Engineer: The target is a DUF2493 domain-containing protein from Snodgrassella: MNVIVCGGRDVSDDSFRRIVANALLFIHLGTPIDTLIDSGTSHGAVYLAREWAKVHNIQTQSFKALFNRYKGYCGHIRNKKMIDYALHHNAPKCGQNQVTLVVFKDKYSRGTKDIIKQAKQANIFVWIVDLENEAS

The starting nanobody, numbered sequentially, is: EVQLVESGGGQVETGGSLRLSCQASGSLSSLQAVAWFRQRPGKEREFVATIFIATGSLTYGSSVKGRFTISRDNAKSTVYLQMNSLKPEDTAVYYCYAFEKYTASWGQGTQVTVSS

A model of the two together, with the target as the first chain:
Amino acid sequence: MNVIVCGGRDVSDDSFRRIVANALLFIHLGTPIDTLIDSGTSHGAVYLAREWAKVHNIQTQSFKALFNRYKGYCGHIRNKKMIDYALHHNAPKCGQNQVTLVVFKDKYSRGTKDIIKQAKQANIFVWIVDLENEAS
Amino acid sequence: EVQLVESGGGQVETGGSLRLSCQASGSLSSLQAVAWFRQRPGKEREFVATIFIATGSLTYGSSVKGRFTISRDNAKSTVYLQMNSLKPEDTAVYYCYAFEKYTASWGQGTQVTVSS
């Protein structure tokens, strides 16, 4: 199975490392992760997820939003590339890869609506992992 | 950490049905996901089904899809696995597994034996 990770850009503290690792391990125990696909963020939960994948000898593939001199940065195009890569890269003969989108949610993150929408349109399962402790 | 107790295992003939229960020590609302795994004789532990608590979304392993149903009862803090159209290949120890945030827990397992 291929896993796309996004969100949690503002949480880079090692205290969140355990939550990220446990979420990915839960998925990996269920259906082994072949490739972890990420949004190319150098910090936060995406960074922690990429480190976890490397420790577990899981392949990683990053997709950064690139500057386009005509339109500026385009996360929508990057998100489409991640989904297409996850579904089709080294796909089985008679189909496409099984894919899960993991969204690491913190209280500051709002930049994941587009990838969630695209994932649902592609019939990709979406799991929203809460990184914040509730006060109660 | 959450304690999990499985029950409902036993012996059943091919084509029969069983319902497994996984009772959590606290509210299910404190969990992010609960899954069933199984270990067949001489095999590694394999995925059966998951319920994602916040959304109620379900996923199934390919070998059980269409035959098994995962469900919950929040009032009893219990997750169920309804197993229909049982086959000898379904003979295994079935484990409940739950994810909170900082911890994950296994139950001790319950034996299911499907006779020919």

Analyst: Every structure and binding effect here is computed rather than measured.

Engineer: The first trial puts glutamate in place of Tyr102 in the binder's CDR3. The tyrosine touches target Arg18 and Ile19, and its backbone hydrogen-bonds to Asn22. Should this mutation go into affinity maturation?

Analyst: Yes; it is predicted to boost binding and becomes the reference. Glu102 keeps the backbone bond and touches target Ser15 and Ile19. Binder Phe99 gains target Val129, binder Lys101 gains a backbone bond to Asn22, and binder Thr59 loses Phe125. An acid may suit the neighbourhood of Arg18, though no salt bridge appears here.

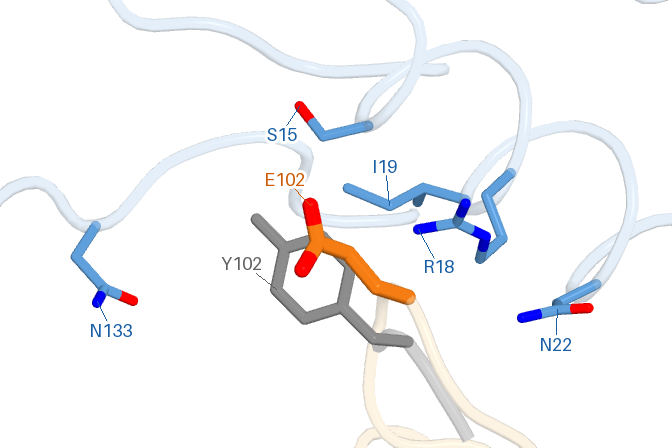
Glutamate (orange) in place of Tyr102 (gray), with target Ser15, Arg18, Ile19 and Asn22 (blue). In every panel, a dashed line is a polar contact in that particular model; only those that persist from model to model count as bonds in the text.

Engineer: In CDR1, Gln32 rests against target Asp130 and hydrogen-bonds to its backbone. Is binding impaired by tyrosine in place of Gln32?

Analyst: Yes, in the prediction, so the reference stands. Tyrosine instead touches target Phe26 and bonds to Glu134. The binder shifts, gaining some contacts but losing others at target Phe26, Leu29 and Gly30, which may explain the cost.

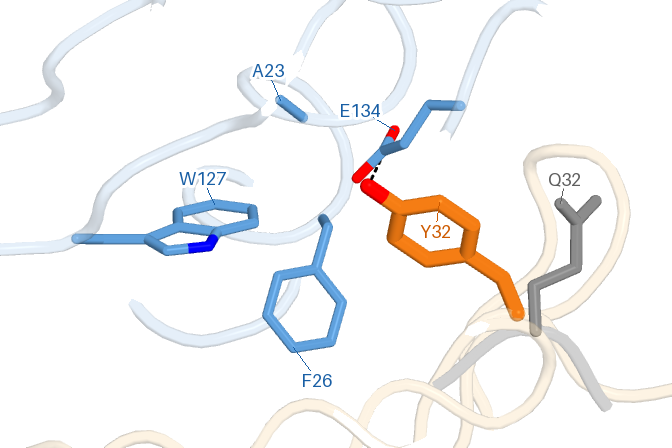
Tyrosine in place of Gln32, old binder overlaid on the new pose, with target Phe26 and Glu134.

Engineer: Does serine in place of Gln32, at that same Asp130 contact, make a stronger binder?

Analyst: No, a far weaker one is predicted, with no reliable placement on the target. Serine may be too short to reach the backbone that glutamine holds.

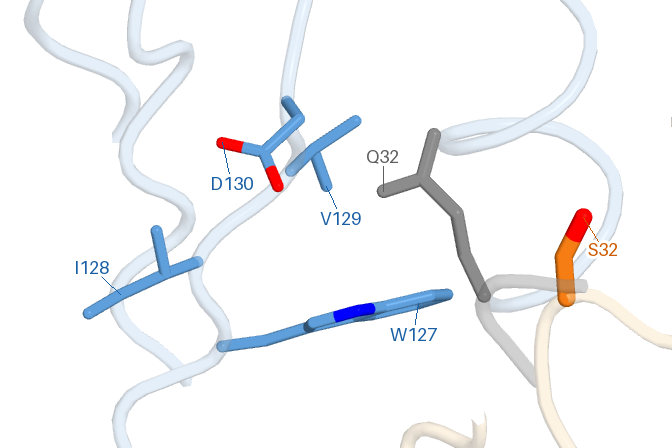
Serine in place of Gln32, with target Val129 and Asp130.

Engineer: Ala104 in CDR3 only grazes target Asn22. Should methionine in place of Ala104 go forward?

Analyst: Optional; predicted binding seems unaffected, and the reference keeps alanine. Methionine reaches target Asn22 and Leu25, but ordering its flexible chain may offset the added contact.

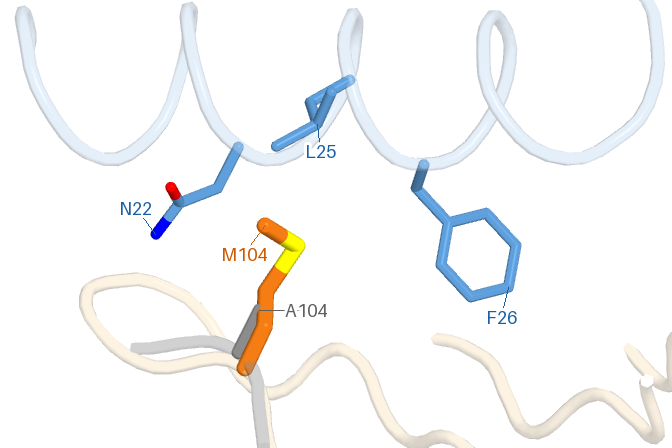
Methionine in place of Ala104, with target Asn22, Leu25 and Phe26.

Engineer: Binder Glu102 touches target Ser15 and Ile19 and bonds to Asn22. Is binding impaired by phenylalanine in place of Glu102?

Analyst: Yes, severely in the model. Those contacts persist and a backbone bond to target Arg18 appears, while binder Lys101 loses its bond to Asn22. That hardly explains so large a drop; perhaps this spot prefers an acid to a ring.

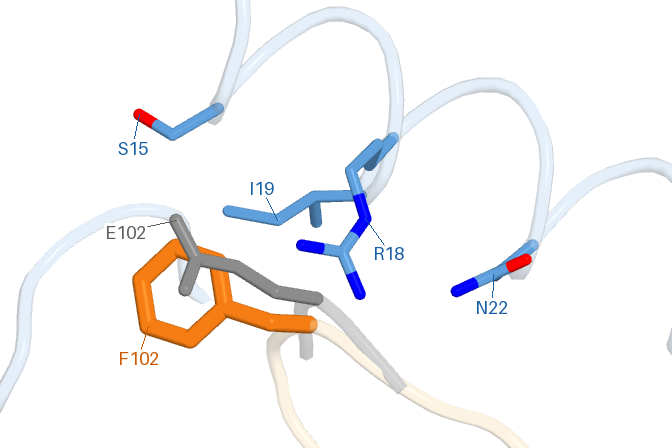
Phenylalanine in place of Glu102, with target Ser15, Arg18, Ile19 and Asn22.

Engineer: Phe99 in CDR3 touches Asn22, Ala23 and Phe26 on the target's helix and Trp127 and Val129 on its strand. Does tyrosine in place of Phe99 bind more strongly?

Analyst: No, predicted binding is far weaker, and no credible complex emerges. The added hydroxyl probably lacks room or a partner in this largely hydrophobic site.

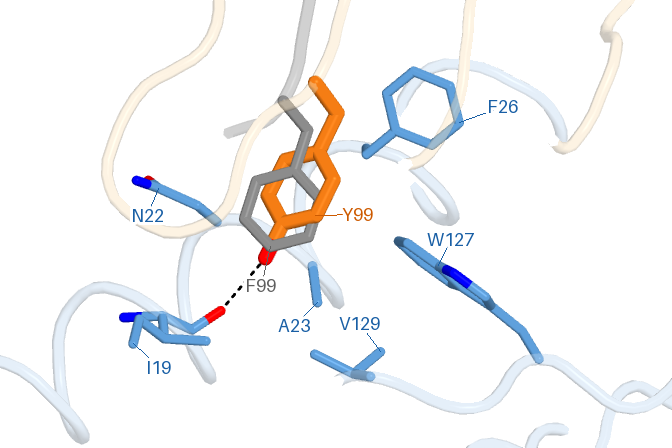
Tyrosine in place of Phe99, with target Ala23, Phe26, Trp127 and Val129.

Engineer: Ala33 in CDR1 sits against target Phe26. Should phenylalanine in place of Ala33 be carried forward?

Analyst: No; it seems to undermine modelled binding badly, leaving the binder's position uncertain. The space beside Phe26 may admit only a small side chain.

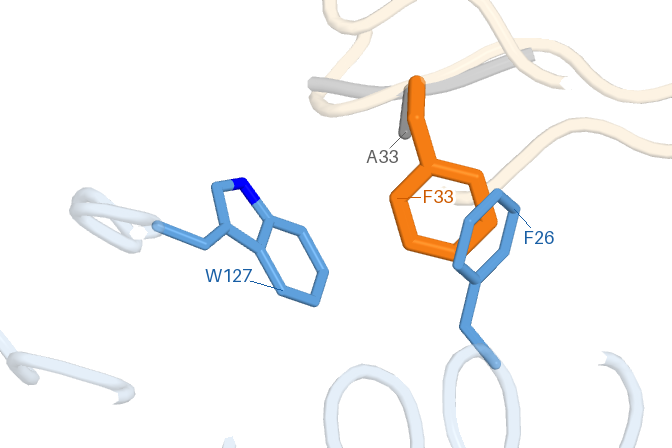
Phenylalanine in place of Ala33, overlaid on the reference pose, with target Phe26 and Trp127.

Engineer: Tyr97 in CDR3 lies against target Phe26 and Leu29. Is binding impaired by threonine in place of Tyr97?

Analyst: Yes, the predicted loss is large, with no dependable docking. A short, branched side chain probably cannot cover the hydrophobic helix face as the ring does.

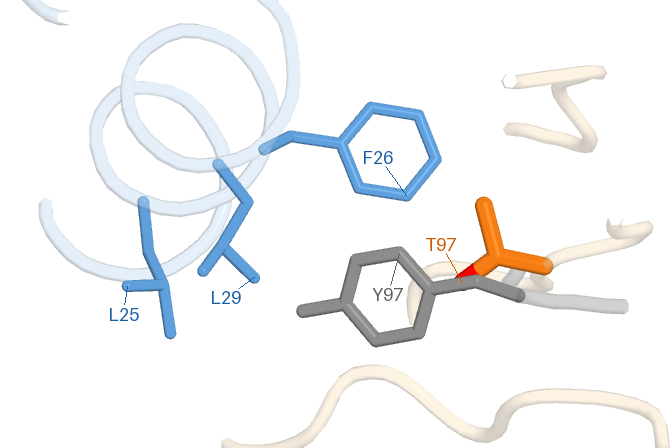
Threonine in place of Tyr97, with target Leu25, Phe26 and Leu29.

Engineer: Phe52 in CDR2 meets target Phe125 and Trp127. Is the variant with methionine in place of Phe52 stronger?

Analyst: No, it is computed to be far weaker, and its placement is unresolved. Methionine is hydrophobic too, so these aromatic strand residues may need a flat, rigid partner.

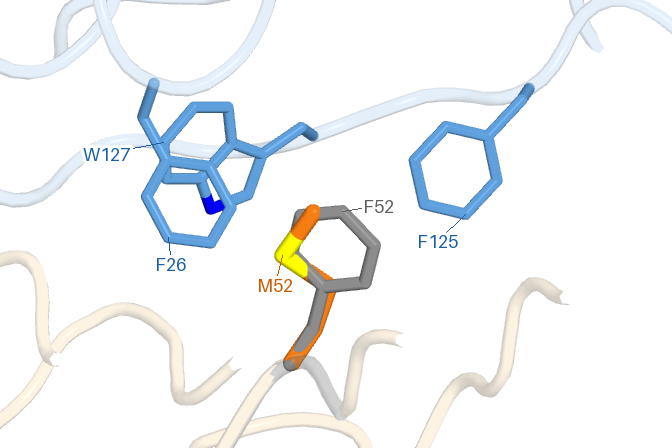
Methionine in place of Phe52, overlaid on the reference pose, with target Phe125 and Trp127.

Engineer: Back at binder Ala104, which skims target Asn22, should leucine in place of Ala104 go into maturation?

Analyst: Yes; it is expected to boost binding, and joins Glu102 in the reference. Leucine touches target Asn22, Leu25 and Phe26. Methionine misses Phe26, so leucine's branched shape probably fits this helix better.

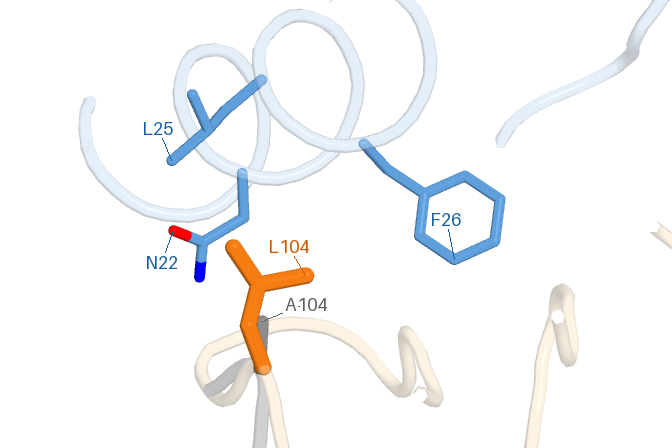
Leucine in place of Ala104, with target Asn22, Leu25 and Phe26.

Engineer: Binder Gln32 still holds target Asp130. On this reference, is binding impaired by tyrosine in place of Gln32?

Analyst: No, predicted binding is preserved, though the reference keeps glutamine. Tyrosine touches target Ile19 and Val129, and nearby CDR3 contacts rearrange. This time it retains the bond to Asp130's backbone, which may be why it is tolerated.

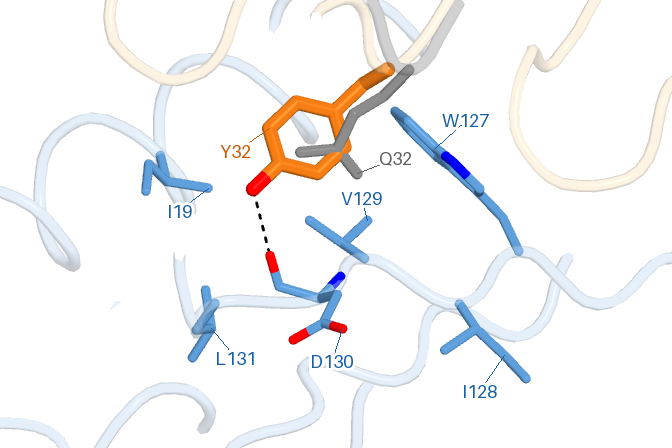
Tyrosine in place of Gln32, with target Ile19, Val129 and Asp130.

Engineer: Does tryptophan in place of Ala33, which contacts target Phe26, give a stronger binder?

Analyst: No, a far weaker one by prediction, without a trustworthy arrangement. As with phenylalanine, crowding is the likely cause.

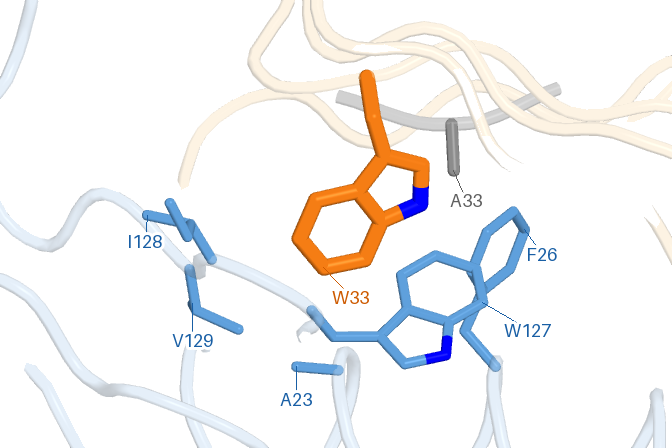
Tryptophan in place of Ala33, with target Ala23, Phe26 and Trp127.

Engineer: Binder Phe99 bridges the target's helix and strand around Phe26 and Trp127. Should tryptophan in place of Phe99 go forward?

Analyst: No; it is predicted to undermine binding severely, and no convincing fit is found. Both larger rings fare badly, suggesting a site closely matched to phenylalanine.

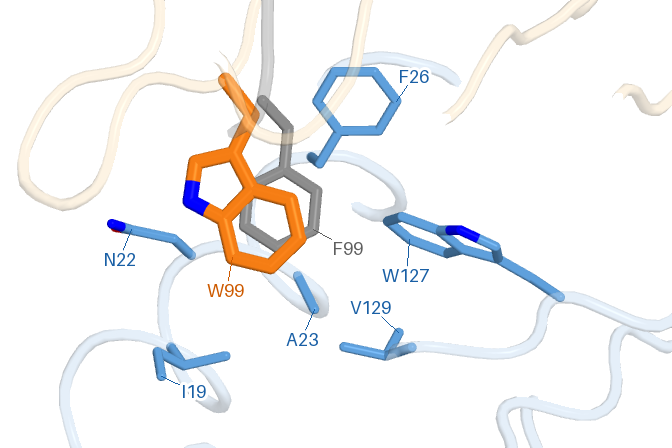
Tryptophan in place of Phe99, with target Ala23, Phe26, Trp127 and Val129.

Engineer: Is binding impaired by glutamate in place of Gln32, the partner of target Asp130's backbone?

Analyst: Yes, the model says so. Glutamate loses that bond and only brushes target Trp127 and Ile128. Binder Lys101 bonds to Asp130's backbone and binder Glu102 forms a salt bridge with Arg18, without compensating. Glutamate lacks the amide's hydrogen-bond donor and may be repelled by Asp130.

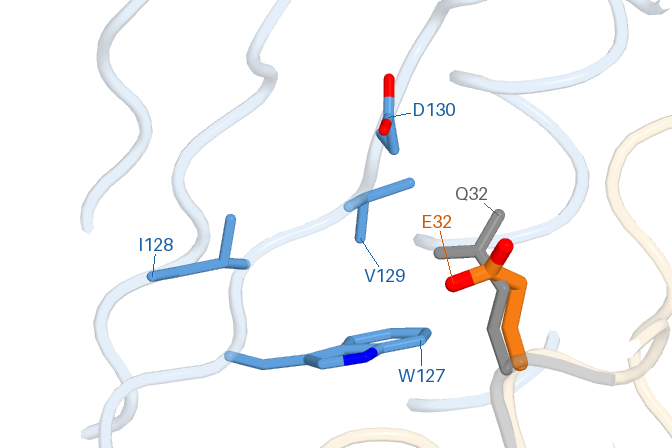
Glutamate in place of Gln32, with target Trp127, Ile128 and Asp130.

Engineer: Does serine in place of Tyr97, which covers target Phe26 and Leu29, strengthen binding?

Analyst: No, computed binding is far weaker. Serine scarcely reaches Phe26 and loses Leu29, while binder Gln32, Lys101 and Leu104 also shed contacts, despite gains at Glu102. Together with threonine, this suggests the ring's bulk matters.

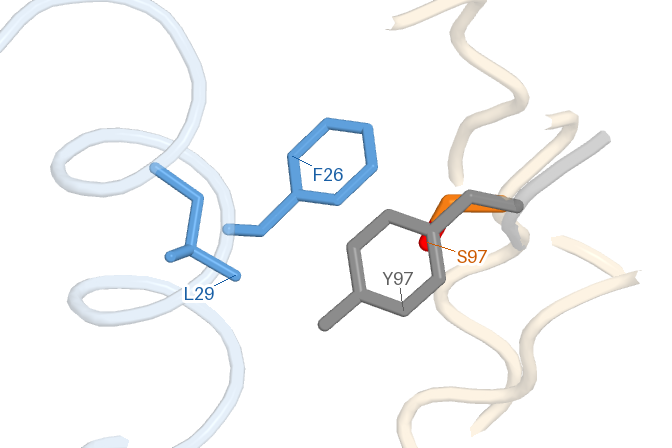
Serine in place of Tyr97, with target Phe26 and Leu29.

Engineer: Ser57 in CDR2 touches target Phe125. Should arginine in place of Ser57 go into maturation?

Analyst: No; it seems to undermine predicted binding. Arginine still touches Phe125, while binder Gln32 sits less closely against target Asp130. Binder Glu102 trades close packing with target Arg18 for a salt bridge, and bonds to Ser15. These mixed changes leave the cause unclear.

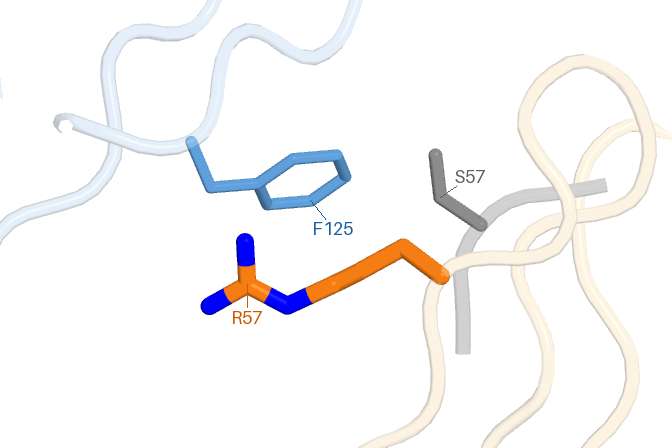
Arginine in place of Ser57, with target Phe125.

Engineer: Which design is best overall?

Analyst: The one with glutamate in place of Tyr102 and leucine in place of Ala104. It is predicted to bind far better than the start, with a confidently modelled interface: EVQLVESGGGQVETGGSLRLSCQASGSLSSLQAVAWFRQRPGKEREFVATIFIATGSLTYGSSVKGRFTISRDNAKSTVYLQMNSLKPEDTAVYYCYAFEKETLSWGQGTQVTVSS

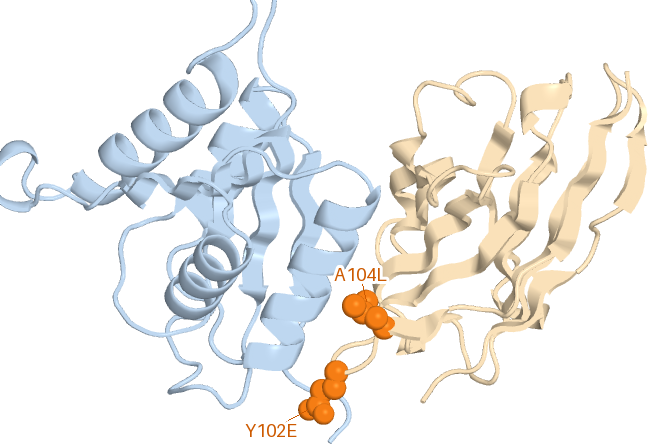
The final complex, target pale blue and binder pale orange, with binder Glu102 and Leu104 as orange spheres.

Engineer: What does this target want from a binder?

Analyst: The predictions favor hydrophobic cover for its helix and strand: binder Tyr97 over target Phe26 and Leu29, binder Phe99 between Phe26 and Trp127, and binder Phe52 against Phe125 and Trp127. Around these rings, they favor a small residue at binder position 33, leucine at 104, glutamate at 102, and a donor such as glutamine at 32 that reaches target Asp130's backbone.

On the binder, they disfavor shrinking Tyr97, enlarging Phe99, methionine at 52, rings at 33 or 102, serine or glutamate at 32, and arginine at 57.